Fitting a nanobody to a fruit fly lipid-recognition protein

A leucine sits on a loop of our target, just ahead of a short helix carrying two phenylalanines and an arginine. Nearby loops add more greasy side chains. The target is an MD-2-related lipid-recognition domain-containing protein from Drosophilinae, and the binder is a nanobody. Every structure and binding outcome here is a computer prediction, with nothing measured.

The target sequence: MWLQLGLWMLLNEATHARLLKFTNVKCLELPTNGGFCRYDYCRLKVVRRNHVELSLKVTLLELPVTNLTTRLQCFQRRDGYRPFLYNILFDFCKLMGARKYQLSFERFVFDTIRQHSNFNHTCPWTENYMMVDKFALDINKMNMPVPPGVYRLDFTFYAYGIARSLTQVYFEKLD

The starting nanobody: QVQLQESGGGLVQAGGSLRLSCAASGNPFALFLVGWYRQAPGKEREFVAAIIGDGITDYADSVKGRFTISRDNAKNTVYLQMNSLKPEDTAVYYCASGNGQYWGQGTQVTVSS

Computed backbone of the complex, before any changes:
Amino acid sequence: MWLQLGLWMLLNEATHARLLKFTNVKCLELPTNGGFCRYDYCRLKVVRRNHVELSLKVTLLELPVTNLTTRLQCFQRRDGYRPFLYNILFDFCKLMGARKYQLSFERFVFDTIRQHSNFNHTCPWTENYMMVDKFALDINKMNMPVPPGVYRLDFTFYAYGIARSLTQVYFEKLD
Amino acid sequence: QVQLQESGGGLVQAGGSLRLSCAASGNPFALFLVGWYRQAPGKEREFVAAIIGDGITDYADSVKGRFTISRDNAKNTVYLQMNSLKPEDTAVYYCASGNGQYWGQGTQVTVSS
């Protein structure tokens, strides 16, 4: 009896020990958007225990798009969300068009999203939408030096130098 | 804050090997993206190798097949194994983290013919 309880507890602890999932998402049209784009949807879907899918779609109302810059900023939750390591402004068109590119945090983020998105070409962007569909964080890639905690990534999109939208993605890691 | 400390540089003959270490203190997330760069006198700093995320790597063409970058999360350290060294590899080697926000002080590598 005691050995079976001990084994059951060890098995449950091992199953419980690893977690990497989305916890929230907020999609905001910024005051300066000027009708450039709108979010059609922006949601998380709990598919099963500890498996959460992100889906979002942005309609682009001014086409083609030839100028897109993104600010990617990391926050760690402590006493409030505090800026943490990465605050990166990059040319989205250049990132999507690069065939050979030095490793970067922004490249890593968008490469992990790519197969769940229409981010398979660069500017001029002629499709009237940008979309991420059913993207979930991969718990089997836990050999990352990310401490346990709660995090937020902010994606601010600028078109033609004007801030248009903000996507805030929240996630949690438990080792 | 994050601090980076390189070690393992020195003088070596052509064809020899060295292993550089980049030890990080502070937040372990600093190791998420680590790059090695080098600068020879009178030249611009150039990319050598990088490691990101769950162990994805990239190398400059000039070092592919000779240099290997690796990471030991338990020791909070990134390594650059440099084999088949050439005089052209002579430089100060720097490790950097945080998309270049944090840099070590550098370690000299000198390859004699």
């Amino acid at each position: 009896m005691w050995l079976q309880l001990g084994l059951w507890m060890l098995l449950n602890e091992a199953t419980h020990a690893r977690l990497l999932k989305f916890t929230n998402v907020k999609c905001l049209e910024l005051p300066t958007n000027g009708g450039f784009c709108r979010y059609d949807y922006c949601r998380l879907k709990v598919v099963r225990r500890n498996h959460v899918e992100l889906s979002l779609k942005v309609t682009l109302l001014e086409l083609p798009v030839t100028n897109l810059t993104t600010r990617l900023q990391c926050f760690q939750r402590r006493d409030g969300y505090r800026p943490f390591l990465y605050n990166i402004l990059f040319d989205f068109c250049k990132l999507m068009g690069a065939r050979k590119y030095q490793l970067s945090f922004e490249r890593f983020v968008f490469d992990t999203i790519r197969q769940h998105s229409n981010f398979n070409h660069t500017c001029p962007w002629t499709e009237n939408y940008m979309m991420v569909d059913k993207f979930a964080l991969d718990i089997n890639k836990m050999n990352m030096p990310v401490p346990p905690g709660v995090y937020r990534l902010d994606f601010t999109f600028y078109a033609y130098g004007i801030a248009r939208s903000l996507t805030q993605v929240y996630f949690e890691k438990l080792d | 804050q994050v601090q980076l400390q390189e070690s393992g540089g020195g003088l070596v003959q052509a064809g020899g090997s060295l292993r550089l270490s980049c030890a990080a203190s502070g937040n372990p997330f600093a190791l998420f993206l680590v790059g090695w760069y080098r600068q020879a006198p009178g030249k611009e700093r150039e990319f050598v190798a990088a490691i990101i995320g769950d162990g994805i790597t990239d190398y400059a063409d000039s070092v592919k097949g000779r240099f290997t970058i690796s990471r030991d999360n338990a020791k909070n350290t990134v390594y650059l194994q440099m084999n088949s060294l050439k005089p052209e590899d002579t430089a100060v080697y720097y490790c950097a983290s945080g998309n270049g926000q944090y840099w070590g002080q550098g370690t000299q590598v000198t390859v004699s013919s």

Numbering runs sequentially along each chain, with no antibody scheme. All mutations are in the nanobody, and each mutant is compared with the current lead, initially the starting design.

Is the target predicted to be bound less tightly after Leu33 to Met and Asn99 to Asp? Leu33, in CDR1, rests on the target's Ser104. Asn99, in CDR3, lies against target Tyr86 and Ile88 and hydrogen-bonds to Glu106 and the Phe105 backbone. Yes, the model predicts much weaker binding, and it finds no convincing complex. Putting an acid beside Glu106 may cause repulsion, though the methionine could also be responsible.

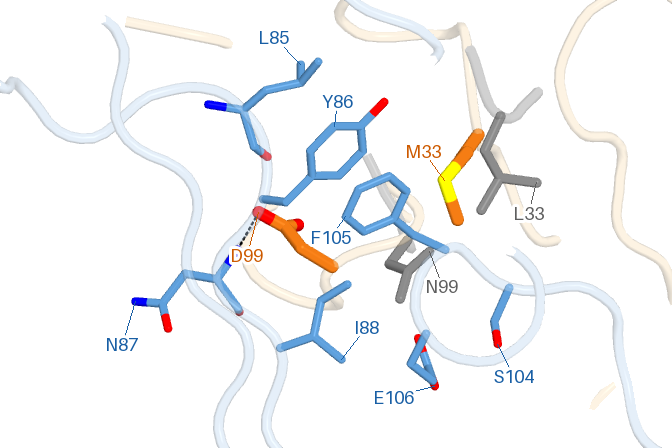
Leu33 to Met and Asn99 to Asp near target Tyr86, Ser104 and Glu106, with old side chains gray, new ones orange and target residues blue. Here and below, any dashes link polar atoms that lie close in one sampled model; only those that persist from model to model count as bonds in the text.

Is predicted binding preserved, improved or reduced following Ile52 to Ser and Gly53 to Val, both in CDR2? Ile52 contacts the target's Leu103, Ser104 and Phe108, while Gly53 skims Phe108 and the Asn143 to Pro145 stretch. Predicted binding is sharply reduced, with no reliable docking. Serine gives up greasy surface, and branched valine may crowd its neighbors.

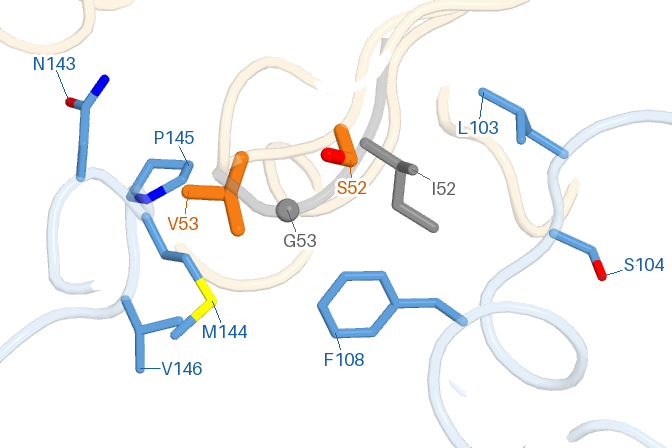
Ile52 to Ser and Gly53 to Val, overlaid on the earlier design's pose, near target Leu103, Phe108 and Pro145.

Do Ile52 to Met, Gly53 to Asn and Asn99 to Gly add up to a gain in modelled affinity? These remove the same CDR2 residues, along with Asn99's hydrogen bonds to the target helix. Yes, predicted affinity improves, and this becomes the current lead. Met52 keeps target Leu103 and Phe108, while Asn53 and Gly99 make only glancing contact. The nanobody's Leu33 gains target Tyr86 and Phe105, and its Phe32 gains Pro147, although residues 27 to 29 lose some packing. CDR1 seems to resettle, but no single mutation can take the credit.

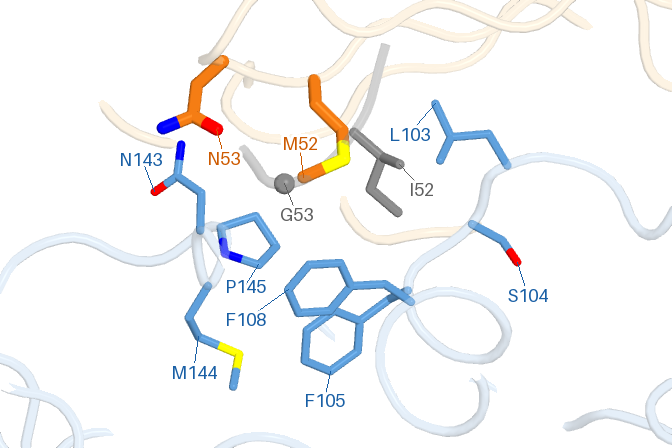
Ile52 to Met and Gly53 to Asn beside target Leu103, Phe108, Asn143 and Pro145.

Do Leu33 to Tyr and Asn53 to Thr give better predicted affinity than the current lead has? Leu33 now nestles among the target's Tyr86, Leu103, Ser104 and Phe105, and Asn53 brushes Asn143 and Pro145. No, computed affinity is far poorer, and the nanobody has no dependable placement. Tyrosine may be too large for that niche, and threonine branches near the backbone, as valine does.

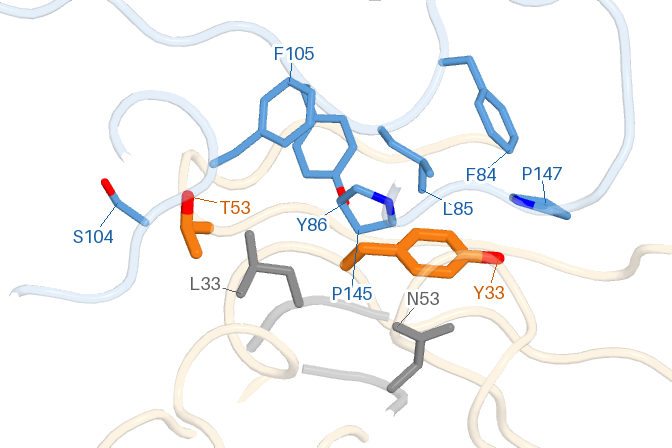
Leu33 to Tyr and Asn53 to Thr with target Tyr86, Phe105 and Pro145.

Is the grip expected to loosen after Met52 to Val and Ile56 to Trp in CDR2? Met52 lies on target Leu103 and Phe108, and Ile56 just reaches Leu103. Yes, the predicted grip is much looser, with no credible complex. Valine may lack the reach, or tryptophan may lack the room.

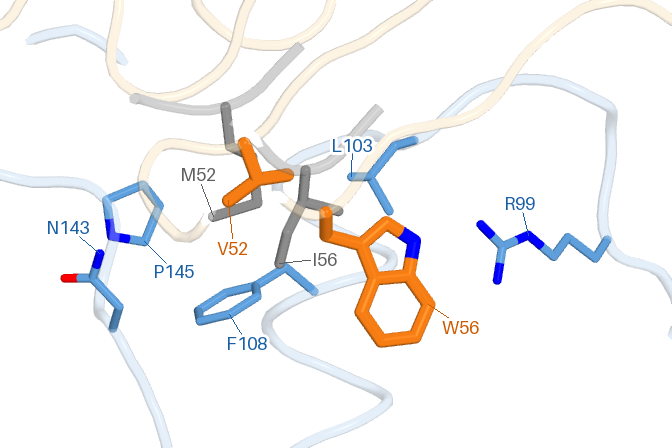
Met52 to Val and Ile56 to Trp near target Leu103 and Phe108.

What happens to computed binding following Phe29 to Tyr, Leu33 to His and Met52 back to Ile? Phe29, in CDR1, touches target Phe84 and Pro147, Leu33 fills its niche by Tyr86 and Phe105, and Met52 covers Leu103 and Phe108. Modelled binding falls steeply, leaving no trustworthy pose. Isoleucine docks at 52 in the starting design, so suspicion leans toward the polar groups added to greasy CDR1 contacts.

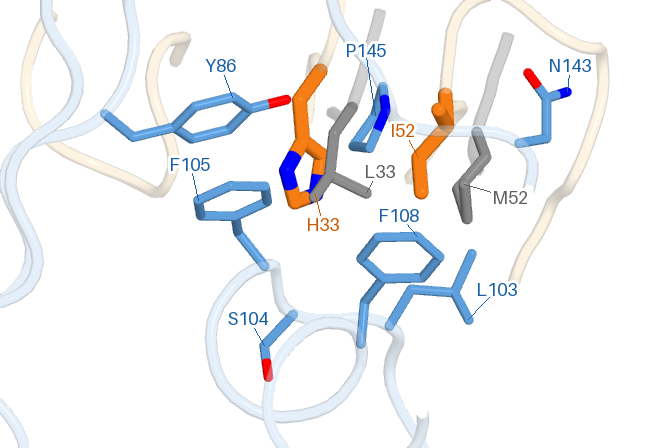
Leu33 to His and Met52 to Ile among target Tyr86, Leu103, Phe105 and Phe108.

Is the combination of Met52 to Phe, Asp54 to Thr and Ser97 to Val a gain for modelled affinity? Besides Met52's contacts with target Leu103 and Phe108, Asp54 in CDR2 touches Asn143, while Ser97 in CDR3 has no lasting partner. No, predicted affinity drops. Phe52 keeps both partners and adds target Pro145, Thr54 still meets Asn143, and Val97 stays clear. The contacts don't explain the loss.

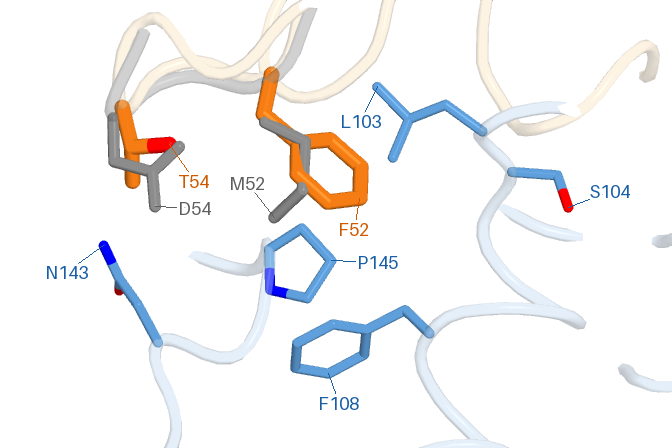
Met52 to Phe and Asp54 to Thr near target Leu103, Phe108, Asn143 and Pro145.

Does Gly55 to Thr give better computed affinity than the current lead has? This CDR2 glycine makes no consistent contact with the target. Yes, the model expects better affinity, and the mutation joins the lead. Thr55 stays off the target too, but its neighbors engage: Asn53 presses against target Asn143 and hydrogen-bonds to its backbone, and Ile56 settles onto Leu103. Replacing a flexible glycine probably steadies the loop in a useful shape.

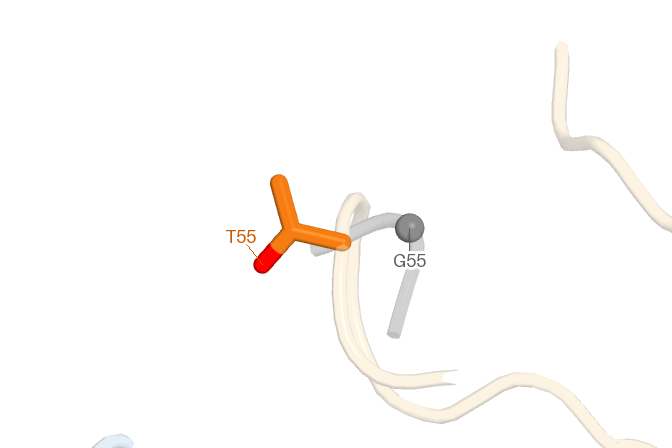
Gly55 to Thr, with no target residue near enough to draw.

Is the target expected to be held less tightly after Leu33 to Asn and Ile51 to Met? Leu33 sits against target Tyr86, Ser104 and Phe105, and Ile51 in CDR2 grazes Leu103. Yes, far less tightly by prediction, with no settled binding mode. Asparagine is near leucine in size but polar, likely a poor match for aromatic rings. Met51 may contribute too.

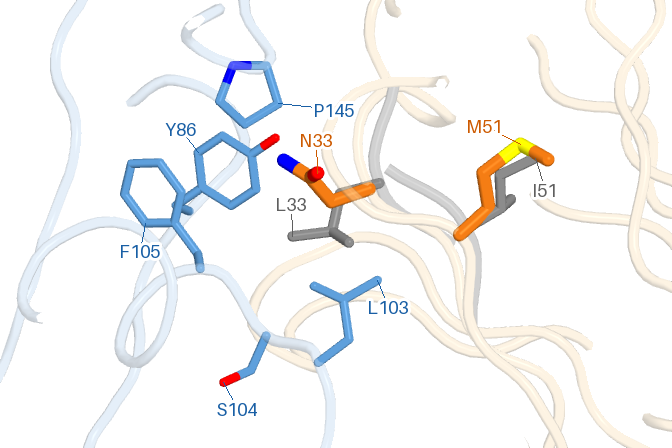
Leu33 to Asn and Ile51 to Met, overlaid on the earlier design's pose, with target Tyr86, Leu103 and Phe105.

Is modelled binding preserved, improved or reduced following Gly100 to Arg? This CDR3 position has no regular partner on the target. Predicted binding is roughly preserved, so the lead keeps its glycine. Arg100 does form a salt bridge with target Glu106, but the cost of shedding water and pinning down a long side chain may cancel the benefit.

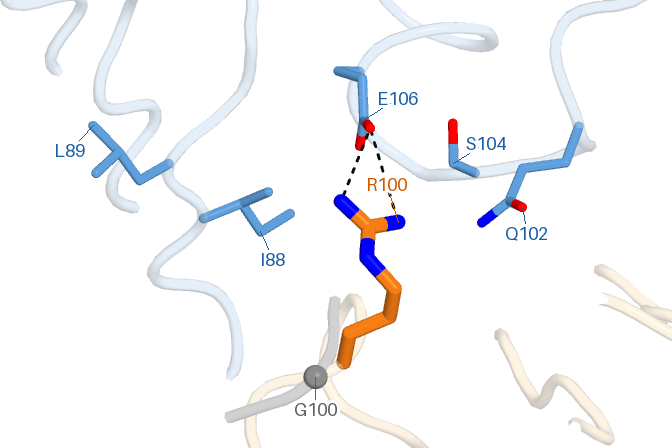
Gly100 to Arg near target Ile88 and Glu106.

Are Tyr59 to Lys and Gly98 to Ile a predicted gain-of-affinity pair? Tyr59, in CDR2, brushes the target's Lys100, and Gly98, in CDR3, skims Leu85 through Ile88. No, computed affinity is greatly reduced. Lys59 loses touch, Ile98 instead grazes target Leu103, and Leu33 gains contact there. Meanwhile Asn53 stops packing against target Asn143, and the nanobody's Asp58 loses a salt bridge to Arg107. Bulk at 98 may push the nanobody out of position, or Lys59 may be repelled by Lys100.

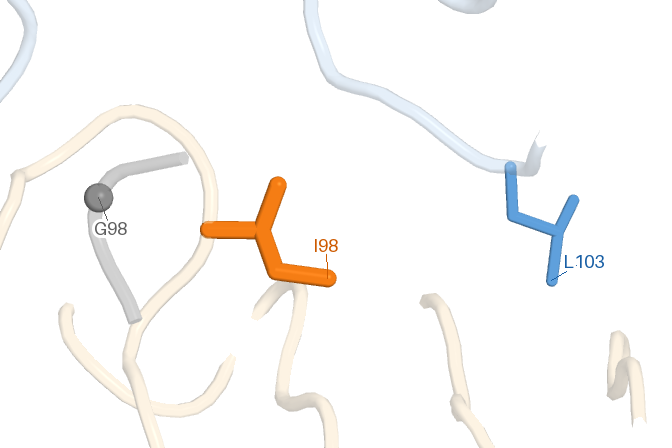
Gly98 to Ile near target Leu103, with the old binder overlaid on the new pose.

Does Asp58 to Leu improve on the current lead's computed affinity? Asp58, in CDR2, leans on target Leu103, hydrogen-bonds to its backbone and pairs with Arg107. No, predicted affinity is far poorer, and no reliable complex emerges. Leucine can make neither polar interaction, so this lone mutation suggests that they anchor the loop.

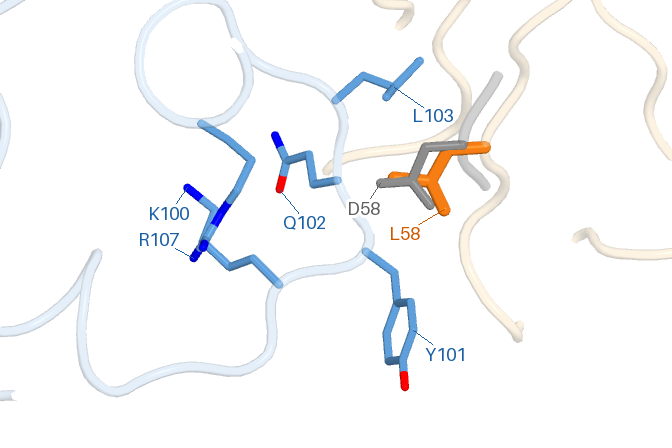
Asp58 to Leu beside target Leu103 and Arg107.

Will predicted binding weaken after Leu33 to Glu and Gly98 to Gln? Leu33 contacts target Tyr86, Ser104 and Phe105, and Gly98 lies lightly along Leu85 to Ile88. Yes, the model expects much weaker binding and cannot place the nanobody with confidence. Burying a charge among aromatic rings is costly, and position 98 may have no space for a side chain.

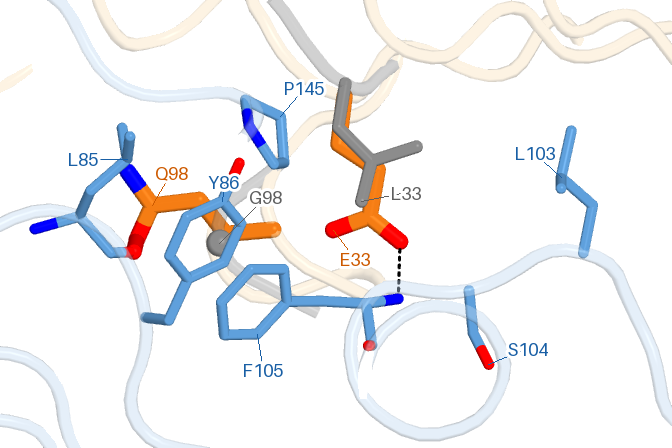
Leu33 to Glu and Gly98 to Gln near target Leu85, Tyr86 and Phe105.

How does modelled binding respond to Ala30 to Leu and Asp54 to Gly? Ala30, in CDR1, just reaches target Leu85, and Asp54 by now has no stable contact. Predicted binding improves, and both mutations enter the lead. Leu30 still only grazes Leu85, and Gly54 stays clear. However, the nanobody's Phe29 gains packing on target Phe84 and Leu85, and Leu33 on Leu103. The benefit looks indirect, and either mutation could supply it.

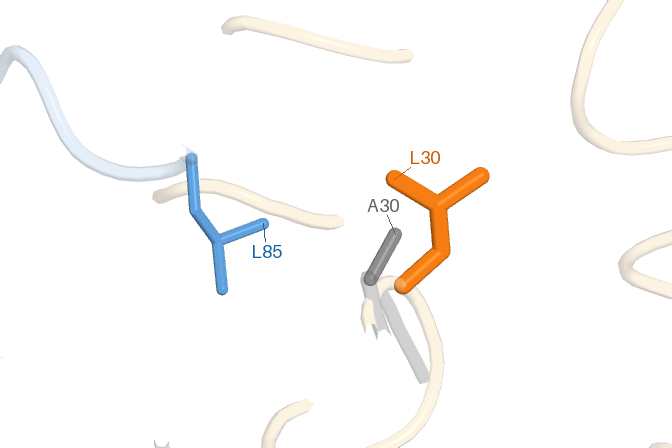
Ala30 to Leu next to target Leu85.

Is Asn53 to Phe expected to be a gain-of-affinity substitution? Asn53 hydrogen-bonds to the backbone of target Asn143 and rests on Pro145. No, it cuts predicted affinity heavily. Phe53 contacts target Phe108, Met144 and Pro145, but the hydrogen bond is gone, and the nanobody's Gln101 slips off target Asn87. The ring likely disturbs the fit more than its greasy contacts repay.

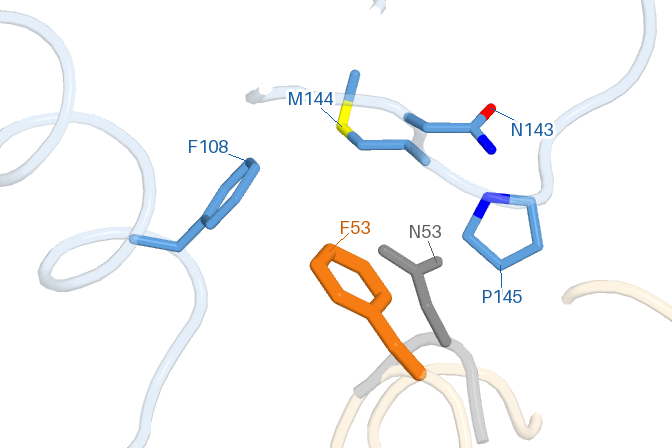
Asn53 to Phe among target Phe108, Asn143, Met144 and Pro145.

The best design overall carries Ala30 to Leu, Ile52 to Met, Gly53 to Asn, Asp54 to Gly, Gly55 to Thr and Asn99 to Gly. It is predicted to bind far better than the start, with a confidently modelled interface.

Its sequence: QVQLQESGGGLVQAGGSLRLSCAASGNPFLLFLVGWYRQAPGKEREFVAAIMNGTITDYADSVKGRFTISRDNAKNTVYLQMNSLKPEDTAVYYCASGGGQYWGQGTQVTVSS

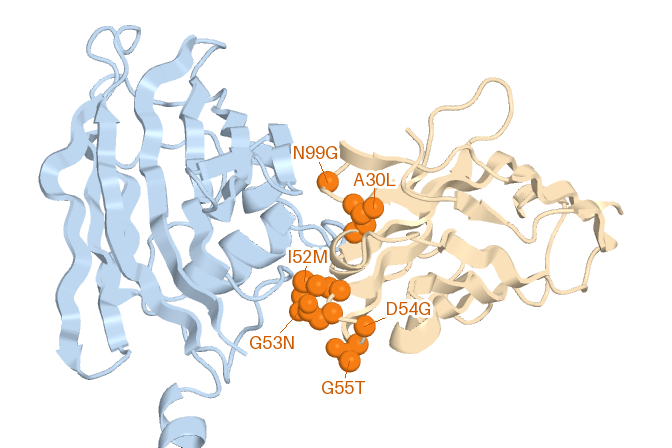
The whole final complex, target pale blue and nanobody pale orange, with side chains that differ from the start as orange spheres.

So what does this target want? The predictions favor a greasy core. The nanobody's Phe29 covers target Phe84, Leu85 and Pro147, Phe32 covers Pro145 to Pro147, and Leu33 fits against Tyr86 and Phe105. Ala50, Met52 and Ile56 gather around the target's loop leucine, Leu103, with flexible Met52 also reaching Phe108.

Around that core, the predictions favor well-placed polar groups: Asp58 for target Arg107 and the Leu103 backbone, and Asn53 for the Asn143 backbone. Framework residues help, with Tyr37 hydrogen-bonding to target Gln102 and Asp61 pairing with Lys100. Threonine at 55 appears to support CDR2 from outside the interface.

The clearest things to avoid are leucine at 58 and phenylalanine at 53. The predictions also discourage replacing Leu33 or Gly98, or putting short or branched residues at 52 and 53 in place of Met and Asn, though those changes always come with other mutations. An extra salt bridge or added packing does not by itself bring a predicted gain.